Q: The target, a ComEA family DNA-binding protein from Motilimonas, has a lone tyrosine, set in a helix near an acidic loop. How does this antibody Fv meet it?

Target: MKLRTFIAASLFAVTSMSQVALAADTATDTGATQEITAVSQQVININTATEGELTKIKGVGEKKSKAIIAYRKEIGQFKNVDQLLEVDGIGQSILDNNKDLLAVK

Starting Fv: VH: QVQLVQSGAEVKKPGSSVKVSCKTSGGTFDLYAINWVRQAPGQGPEWMGRVAPIDGSTNYAQKFQGRITITADKSTSTAYMELSSLTSEDTAIYYCARSVLFVKSKAFHYWGQGTLVTVSS VL: QSVLTQPPSASGTPGQRVTISCSGSSSNIGSGYVNWYQHLPGTAPKLLMSSNNIRASGVPARFSGSKSGTSASLAISGLRSEDEADYYCASADDSLSGVVFGGGTKLTVL

Folding the sequences together gives this model.
């Protein structure tokens, strides 16, 4: 049990893809202009995101994620990201800190 | 689909109590508050109070403090509102209505069908 | 006596635009959100607008809402006979730790 859990976690951390990072340190001759992040941030669509995906929003934990999902169900769907301000504990600073991460589409 | 189904109409004498039930079906009972709103003839709606079934916490309008008890039974997904010391001014249609906990607007998205309570001697 | 103030009646003819006002205070509309309900006698109230200007599911686009300061407004454009109903505004109220309603507006379609 412990060994299985440890191995799974370690192997995933080691083998998951930092191997892509490979690209960066192999320093291809075109790498300088490739600093633009092709490895883009994962955009979270707040109308389709799972509870787990919503917890990736900095400042949003388990309780707030459940509240977001409950509110989404009640209103049908979010029309814009600013509607998250309706949730207790989600203020403008959370939205500002995550604005490039959040979408409704 | 979420439905709130209330108990049937009641006729009460002054001085007695009434207990109205509100059963939720077709959705989760957690993360929502069950609110009670009444409307007397010729008057606007009046919020009476709410219960949060997740922890049983309540909040009552000051007008009803001391006469109202709102409870929830998670095992049956049913909320109850009991109003004591009834007078003819308590004659009204009583509604239960659901709002999302931890959301600032407090909008009531789902309503029960209403329970007429008539208080007459 | 209702905490929020609405005109007791409003009227219009089919196709017209009608506006229903709702006046509150800094402890309710001024610091929070306004919701609107449509109420047909013999039925439960129905959520029409939430959070000042968000239409509930299935509500036609000819309904719109707005808020300014301690006041709110519901507008119905392209008035239709089925819009004849009672309309109520509501808001959370910080000083009362609860929800407050307007007295209602009976809309008549002439």
């Amino acid at each position: 049990m412990k060994l299985r859990t440890f191995i799974a976690a370690s192997l995933f951390a080691v083998t998951s893809m930092s191997q892509v990072a490979l690209a960066a340190d192999t320093a291809t001759d075109t790498g300088a202009t490739q600093e633009i992040t092709a490895v883009s941030q994962q955009v979270i669509n707040i109308n389709t995101a799972t509870e787990g995906e919503l917890t990736k929003i900095k400042g949003v934990g388990e309780k707030k994620s459940k509240a977001i999902i409950a509110y989404r169900k009640e209103i049908g769907q979010f029309k814009n990201v600013d509607q998250l301000l309706e949730v207790d504990g989600i203020g403008q600073s959370i939205l500002d800190n995550n604005k490039d991460l959040l979408a409704v589409k | 689909q979420v439905q709130l189904v209330q108990s049937g109409a009641e006729v009460k004498k002054p001085g007695s109590s009434v207990k109205v039930s509100c059963k939720t079906s077709g959705g989760t009972f957690d993360l929502y508050a069950i609110n009670w709103v009444r409307q007397a003839p010729g008057q606007g709606p009046e919020w009476m109070g709410r219960v949060a079934p997740i922890d049983g916490s309540t909040n009552y309008a000051q007008k009803f403090q001391g006469r109202i008890t709102i409870t929830a039974d998670k095992s049956t997904s049913t909320a109850y509102m009991e109003l004591s010391s009834l007078t003819s001014e308590d004659t009204a249609i009583y509604y239960c209505a659901r709002s999302v906990l931890f959301v600032k607007s407090k909008a009531f998205h789902y309503w029960g069908q209403g329970t007429l309570v008539t208080v007459s001697s | 006596q209702s905490v929020l103030t609405q005109p007791p009646s409003a009227s219009g003819t089919p196709g017209q635009r009608v506006t229903i006002s709702c006046s509150g205070s800094s402890s309710n509309i001024g610091s929070g959100y306004v919701n609107w309900y449509q109420h047909l006698p013999g039925t439960a109230p129905k959520l029409l607008m939430s959070s000042n200007n968000i239409r509930a599911s299935g509500v036609p686009a000819r309904f719109s809402g707005s808020k300014s300061g301690t006041s709110a407004s519901l507008a119905i454009s392209g008035l239709r006979s089925e819009d004849e109903a009672d309309y109520y505004c509501a808001s959370a109220d910080d000083s009362l730790s609860g929800v407050v309603f307007g007295g209602g507006t009976k809309l008549t379609v002439l």

A: CDR-H3 spans the helix, at A70, Y71 and E74, and the stretch from L85 to D88. All structures and binding changes here are computed by structure prediction, not measured. H: and L: mark the antibody's heavy and light chains, each numbered sequentially; target residues have no prefix. Each mutant builds on the reference, the best design so far.

Q: What does H:H109Y do in CDR-H3?

A: Predicted affinity is essentially unchanged. The histidine rests on E74 and hydrogen-bonds to its backbone. In a shifted pose, tyrosine trades that bond for contact with I75. The starting design remains the reference.

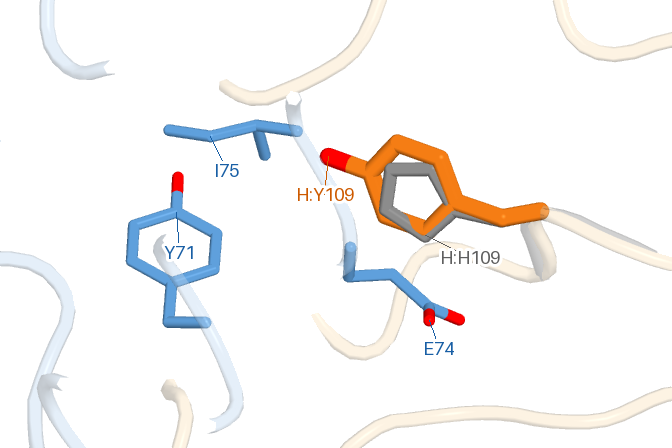
H:H109Y near Y71, E74 and I75, with the old side chain gray, the new one orange and the target's residues blue. The close-ups each come from a single predicted structure, whose polar contacts are dashed; only those that persist from model to model count as bonds in the text.

Q: And H:V100Y with H:S105H?

A: A large predicted loss. The valine lies against A70, Y71 and E74, and the serine hydrogen-bonds to E86. Both replacements are bulkier, but the mutant cannot be placed reliably, so crowding is only a guess.

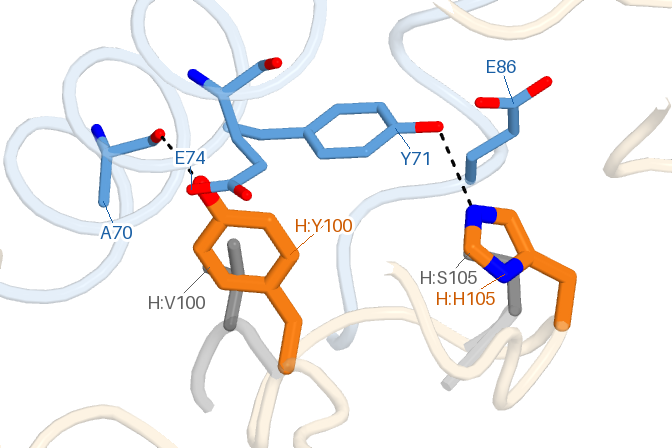
H:V100Y and H:S105H with A70, Y71, E74 and E86.

Q: What about H:V100P?

A: It is expected to be a weaker binder. Proline keeps Y71 and E74 but loses A70 as the pose moves. Its ring restricts the backbone, which may suit this version of the loop poorly.

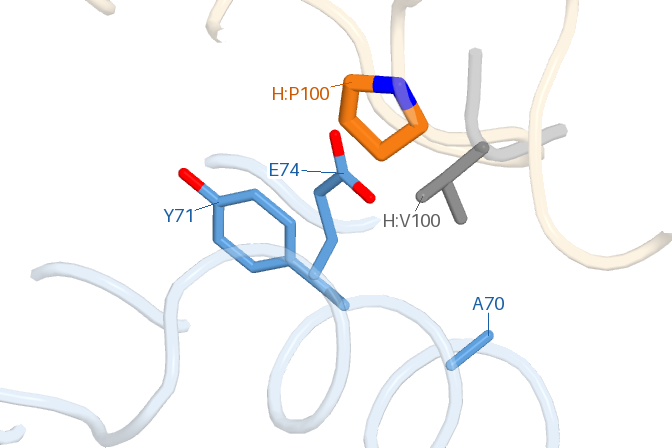
H:V100P beside A70, Y71 and E74.

Q: And H:S105H alone?

A: Predicted affinity decreases. Histidine hydrogen-bonds to Y71, but the serine's bonds to E86 disappear, as does the one from H:K104 to the V87 backbone. The ring may displace the loop from that acidic stretch.

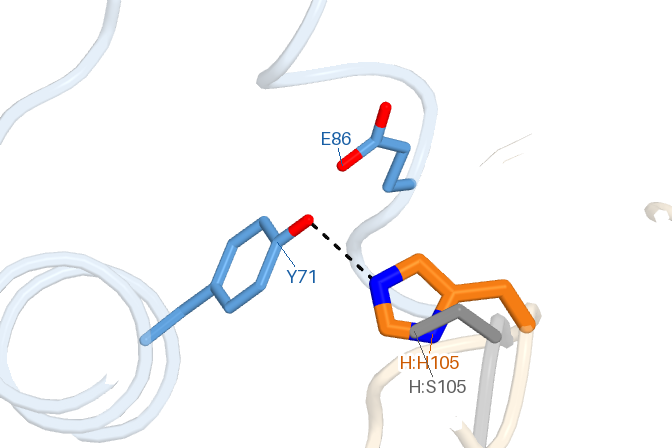
H:S105H with Y71 and E86.

Q: Suppose H:V100P comes with H:F102G?

A: The pair brings a predicted gain and becomes the reference. In a shifted pose, proline reaches A70, Y71 and E74. Glycine gives up the phenylalanine's packing against D88 but keeps the backbone hydrogen bond to it, while H:K104 loses its bond to V87. Since proline alone is disfavored, glycine's flexibility may let the loop accommodate it.

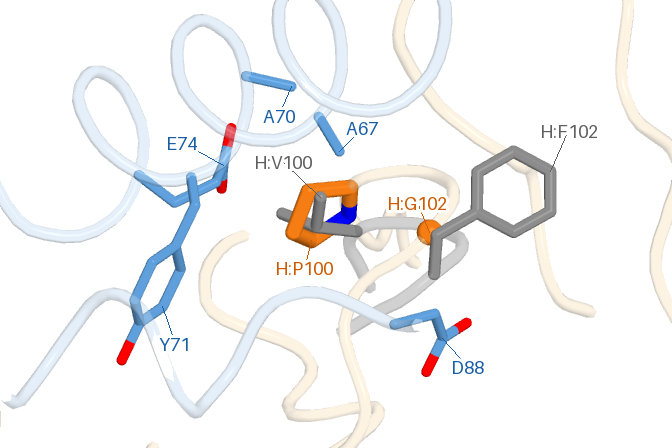
H:V100P and H:F102G among A67, A70, Y71, E74 and D88.

Q: How about H:G102M with H:K104V?

A: They are predicted to diminish binding sharply, and no dependable pose emerges. In the reference, glycine bonds to the D88 backbone, while lysine bonds to the backbones of L85, E86 and I90. Valine lacks lysine's reach and charge, and methionine restricts the backbone more than glycine; either could matter.

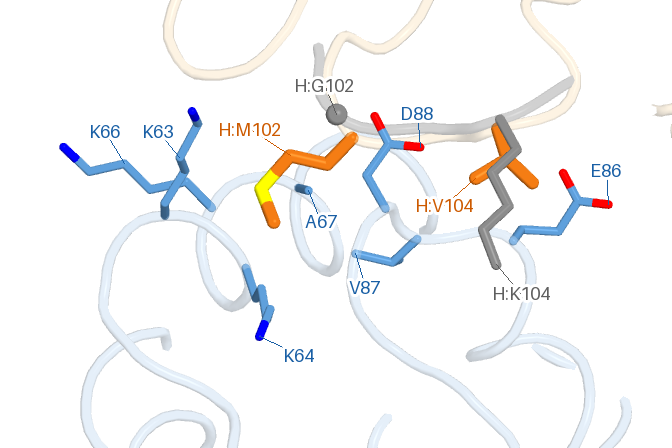
H:G102M and H:K104V, overlaid on the earlier pose, near K66, A67, E86, V87 and D88.

Q: What of H:L31F in CDR-H1 with L:Y33L in CDR-L1?

A: The calculation strongly disfavors them. H:L31 touches K66 and A70, whereas phenylalanine keeps only A70, and neighboring H:Y32 loses A70. The light-chain position only grazes the target either way. CDR-H1 may fit the helix less well, though the substitutions are not separated.

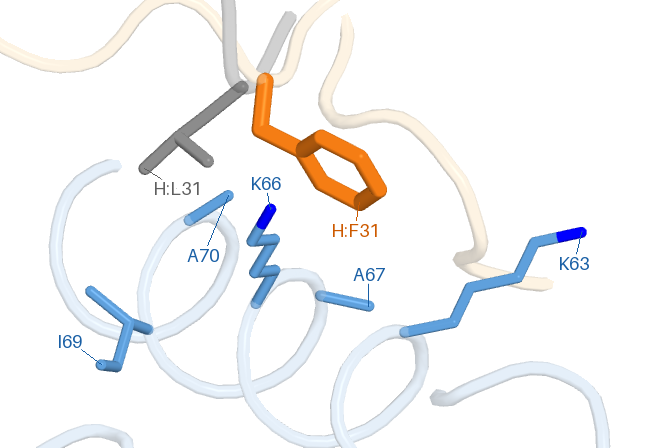
H:L31F near K66, A67, I69 and A70.

Q: And H:Y32N with H:V103N?

A: Predicted affinity falls steeply, leaving no trustworthy pose. H:Y32 covers A70 and E74, and H:V103 sits against Y71 and E86. Small, polar asparagines probably replace that packing poorly.

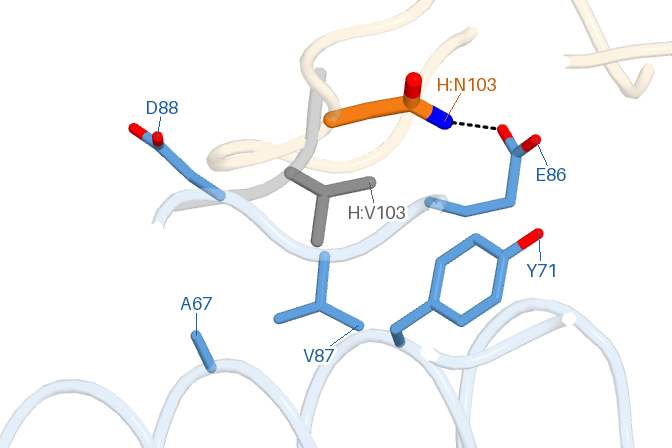
H:V103N with A67, Y71, E86, V87 and D88.

Q: What happens with H:P100L and H:V103Y?

A: This mutant is expected to be a much weaker binder. Tyrosine keeps the valine's partners, adds V87 and hydrogen-bonds to the A67 backbone. However, leucine loses A70, as does H:Y32, and H:L31 leaves both K66 and A70. The added bulk may lever CDR-H1 off the helix.

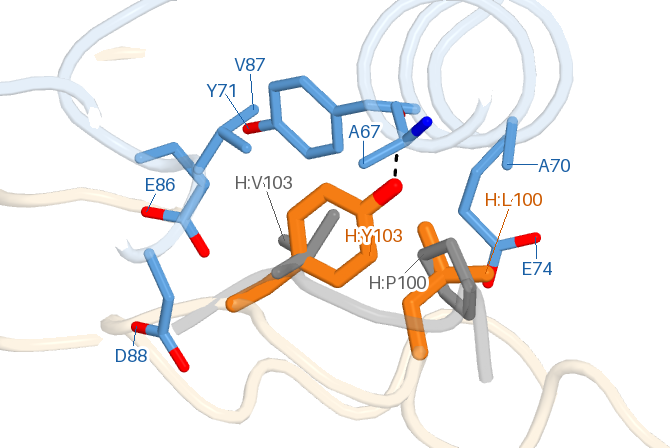
H:P100L and H:V103Y among A67, A70, Y71, E74, E86 and D88.

Q: What does H:H109Y do on the current reference?

A: Here it is predicted to boost binding, and it is carried forward. Both rings lie against E74, but the histidine in this background has no hydrogen bond to give up. H:K106 also gains a salt bridge to D88. The reshaped loop may explain why a previously neutral substitution now helps.

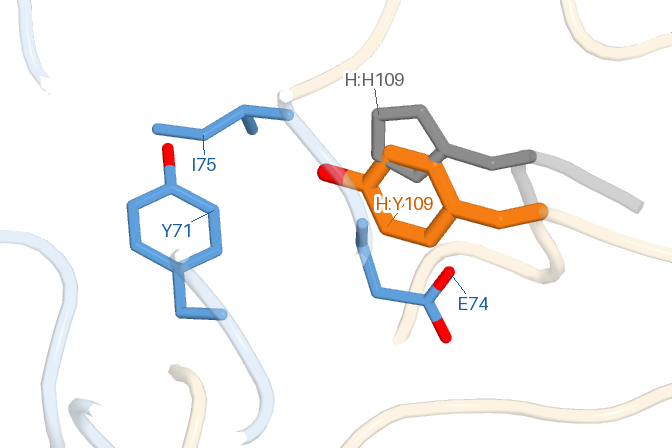
H:H109Y beside Y71, E74 and I75.

Q: And H:S99H with L:V99I in CDR-L3?

A: Predicted affinity increases, making this the reference. Neither position touches the target consistently, before or after. Elsewhere, H:V2 gains contact with K73 and H:P100 with Y71, while the H:K106 salt bridge and the H:K104 contacts with V87 and I90 vanish. The effect is presumably indirect and cannot be assigned to either substitution.

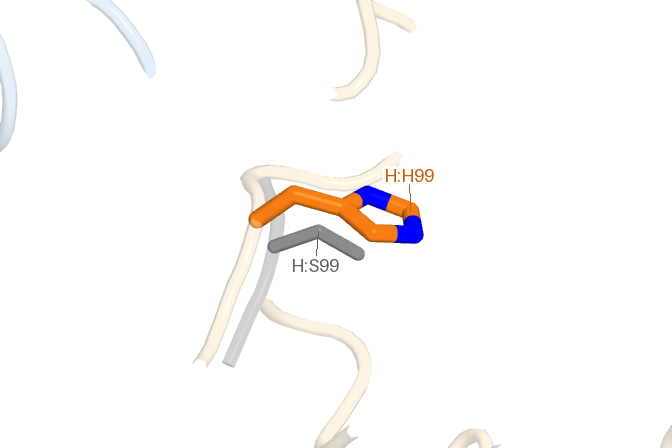
H:S99H, with no target residue close enough to be drawn.

Q: What about L:Y33H with L:I54V?

A: The calculation sees little difference, so the reference stays. Histidine brushes E86, where tyrosine has no lasting contact, and the shorter valine loses the isoleucine's contact with E86. These peripheral changes may be minor or may cancel.

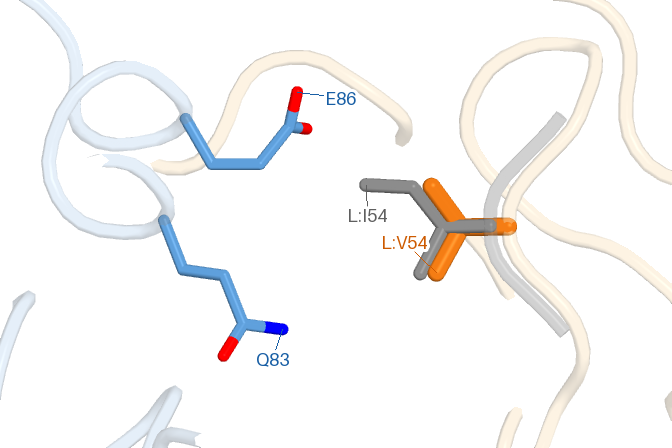
L:I54V near Q83 and E86.

Q: How do H:L31Y and H:Y32I fare?

A: They give a large predicted loss. The new tyrosine retains K66 and A70, but isoleucine only skims E74, losing H:Y32's packing and backbone hydrogen bond at A70. The pose moves and H:P100 also leaves A70. New hydrogen bonds elsewhere apparently cannot compensate.

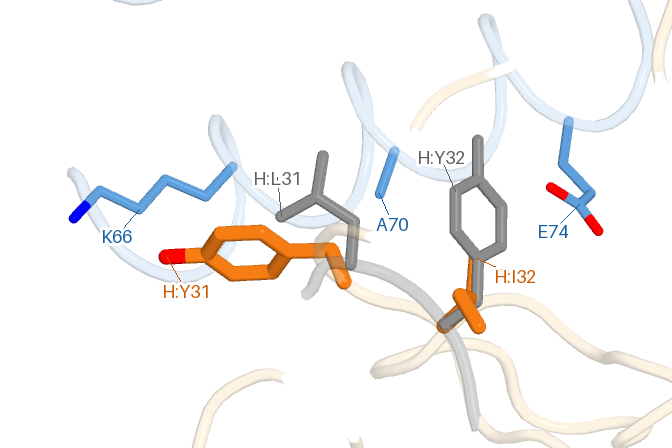
H:L31Y and H:Y32I with K66, A70 and E74, the old binder overlaid on the new pose.

Q: And H:Y32N alone?

A: It is disfavored by the calculation. Asparagine also loses A70 and scarcely reaches E74, although H:G26 and H:T28 pick up K73. This isolates the position and suggests that tyrosine's length and broad ring suit the helix surface.

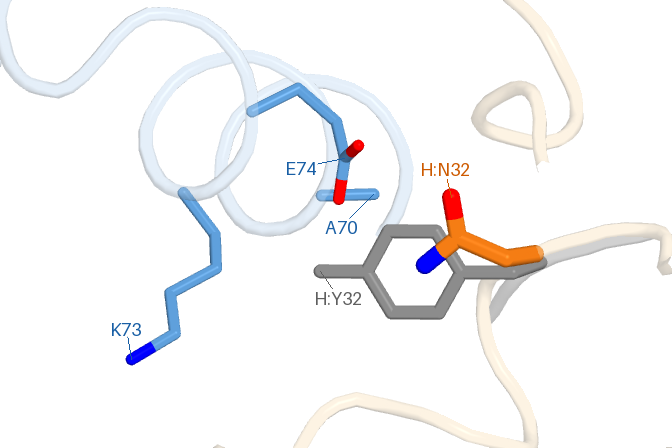
H:Y32N near A70, K73 and E74.

Q: What does H:G102S do?

A: It is predicted to diminish binding. Serine keeps the backbone bond to D88 and adds packing there, but H:K104 loses its contact with D88 and L:I54 with E86. Other contacts form, so the explanation is uncertain; the proline-containing loop may need glycine's freedom.

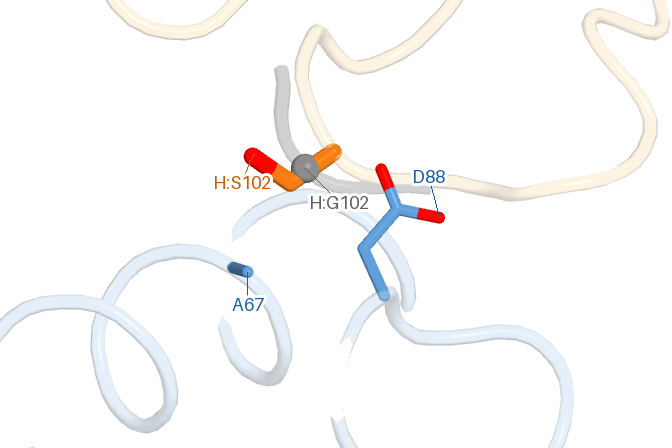
H:G102S with A67 and D88.

Q: And H:Y109K?

A: Predicted affinity drops. Tyrosine lies across E74 and I75, whereas lysine makes only glancing contact with E74, and H:V2 loses K73. Despite the glutamate's negative charge, a ring seems to serve better than a flexible cation.

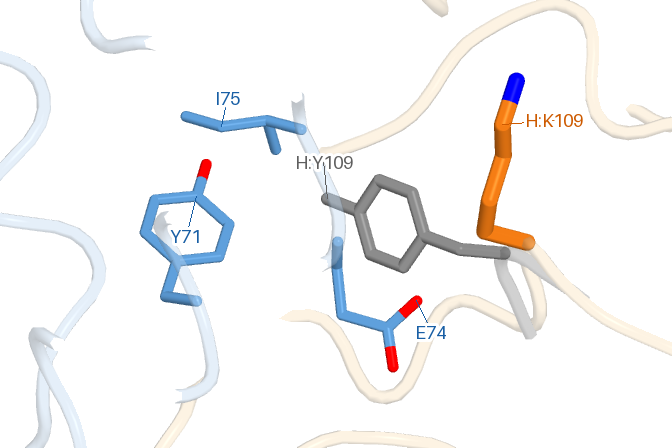
H:Y109K near Y71, E74 and I75.

Q: Which design is best overall, and what does this target want?

A: The best carries H:S99H, H:V100P, H:F102G, H:H109Y and L:V99I. It is expected to be a much stronger binder than the start, with a confidently modelled interface.

Final Fv: VH: QVQLVQSGAEVKKPGSSVKVSCKTSGGTFDLYAINWVRQAPGQGPEWMGRVAPIDGSTNYAQKFQGRITITADKSTSTAYMELSSLTSEDTAIYYCARHPLGVKSKAFYYWGQGTLVTVSS VL: QSVLTQPPSASGTPGQRVTISCSGSSSNIGSGYVNWYQHLPGTAPKLLMSSNNIRASGVPARFSGSKSGTSASLAISGLRSEDEADYYCASADDSLSGIVFGGGTKLTVL

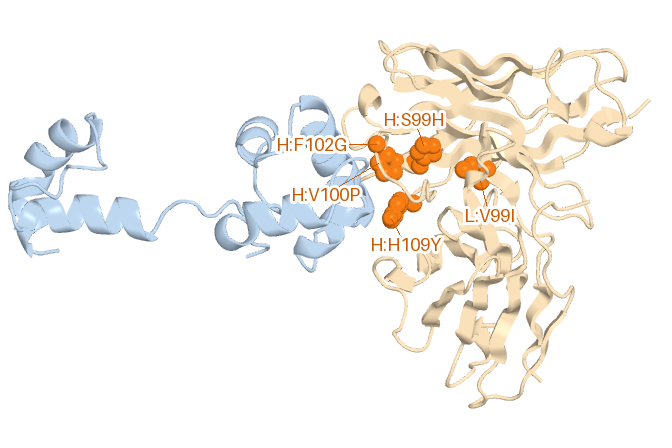
The final complex, with the target pale blue, the binder pale orange and the side chains that differ from the start as orange spheres.

The predictions favor close coverage of the helix: H:L31 at K66 and A70, H:Y32 at A70 and E74, compact H:P100 and H:V103 against Y71, and aromatic H:Y109 across E74 and I75. E74 also receives a salt bridge from H:R98 and packing from H:Y110, though neither is varied.

Along L85 to D88, they favor backbone hydrogen bonds from H:G102 and the long, positive H:K104, with L:S51 bonding to E86. Proline at H:100 is favored only in company with glycine at H:102.

They disfavor replacing H:Y32 with smaller residues, lysine at H:109, serine for H:G102 and, in the starting loop, histidine at H:105. Larger residues at H:31, H:100 and H:103 also fare poorly, though only paired substitutions show this. Extra contacts elsewhere do not rescue predicted affinity in mutants that lose their hold around A70.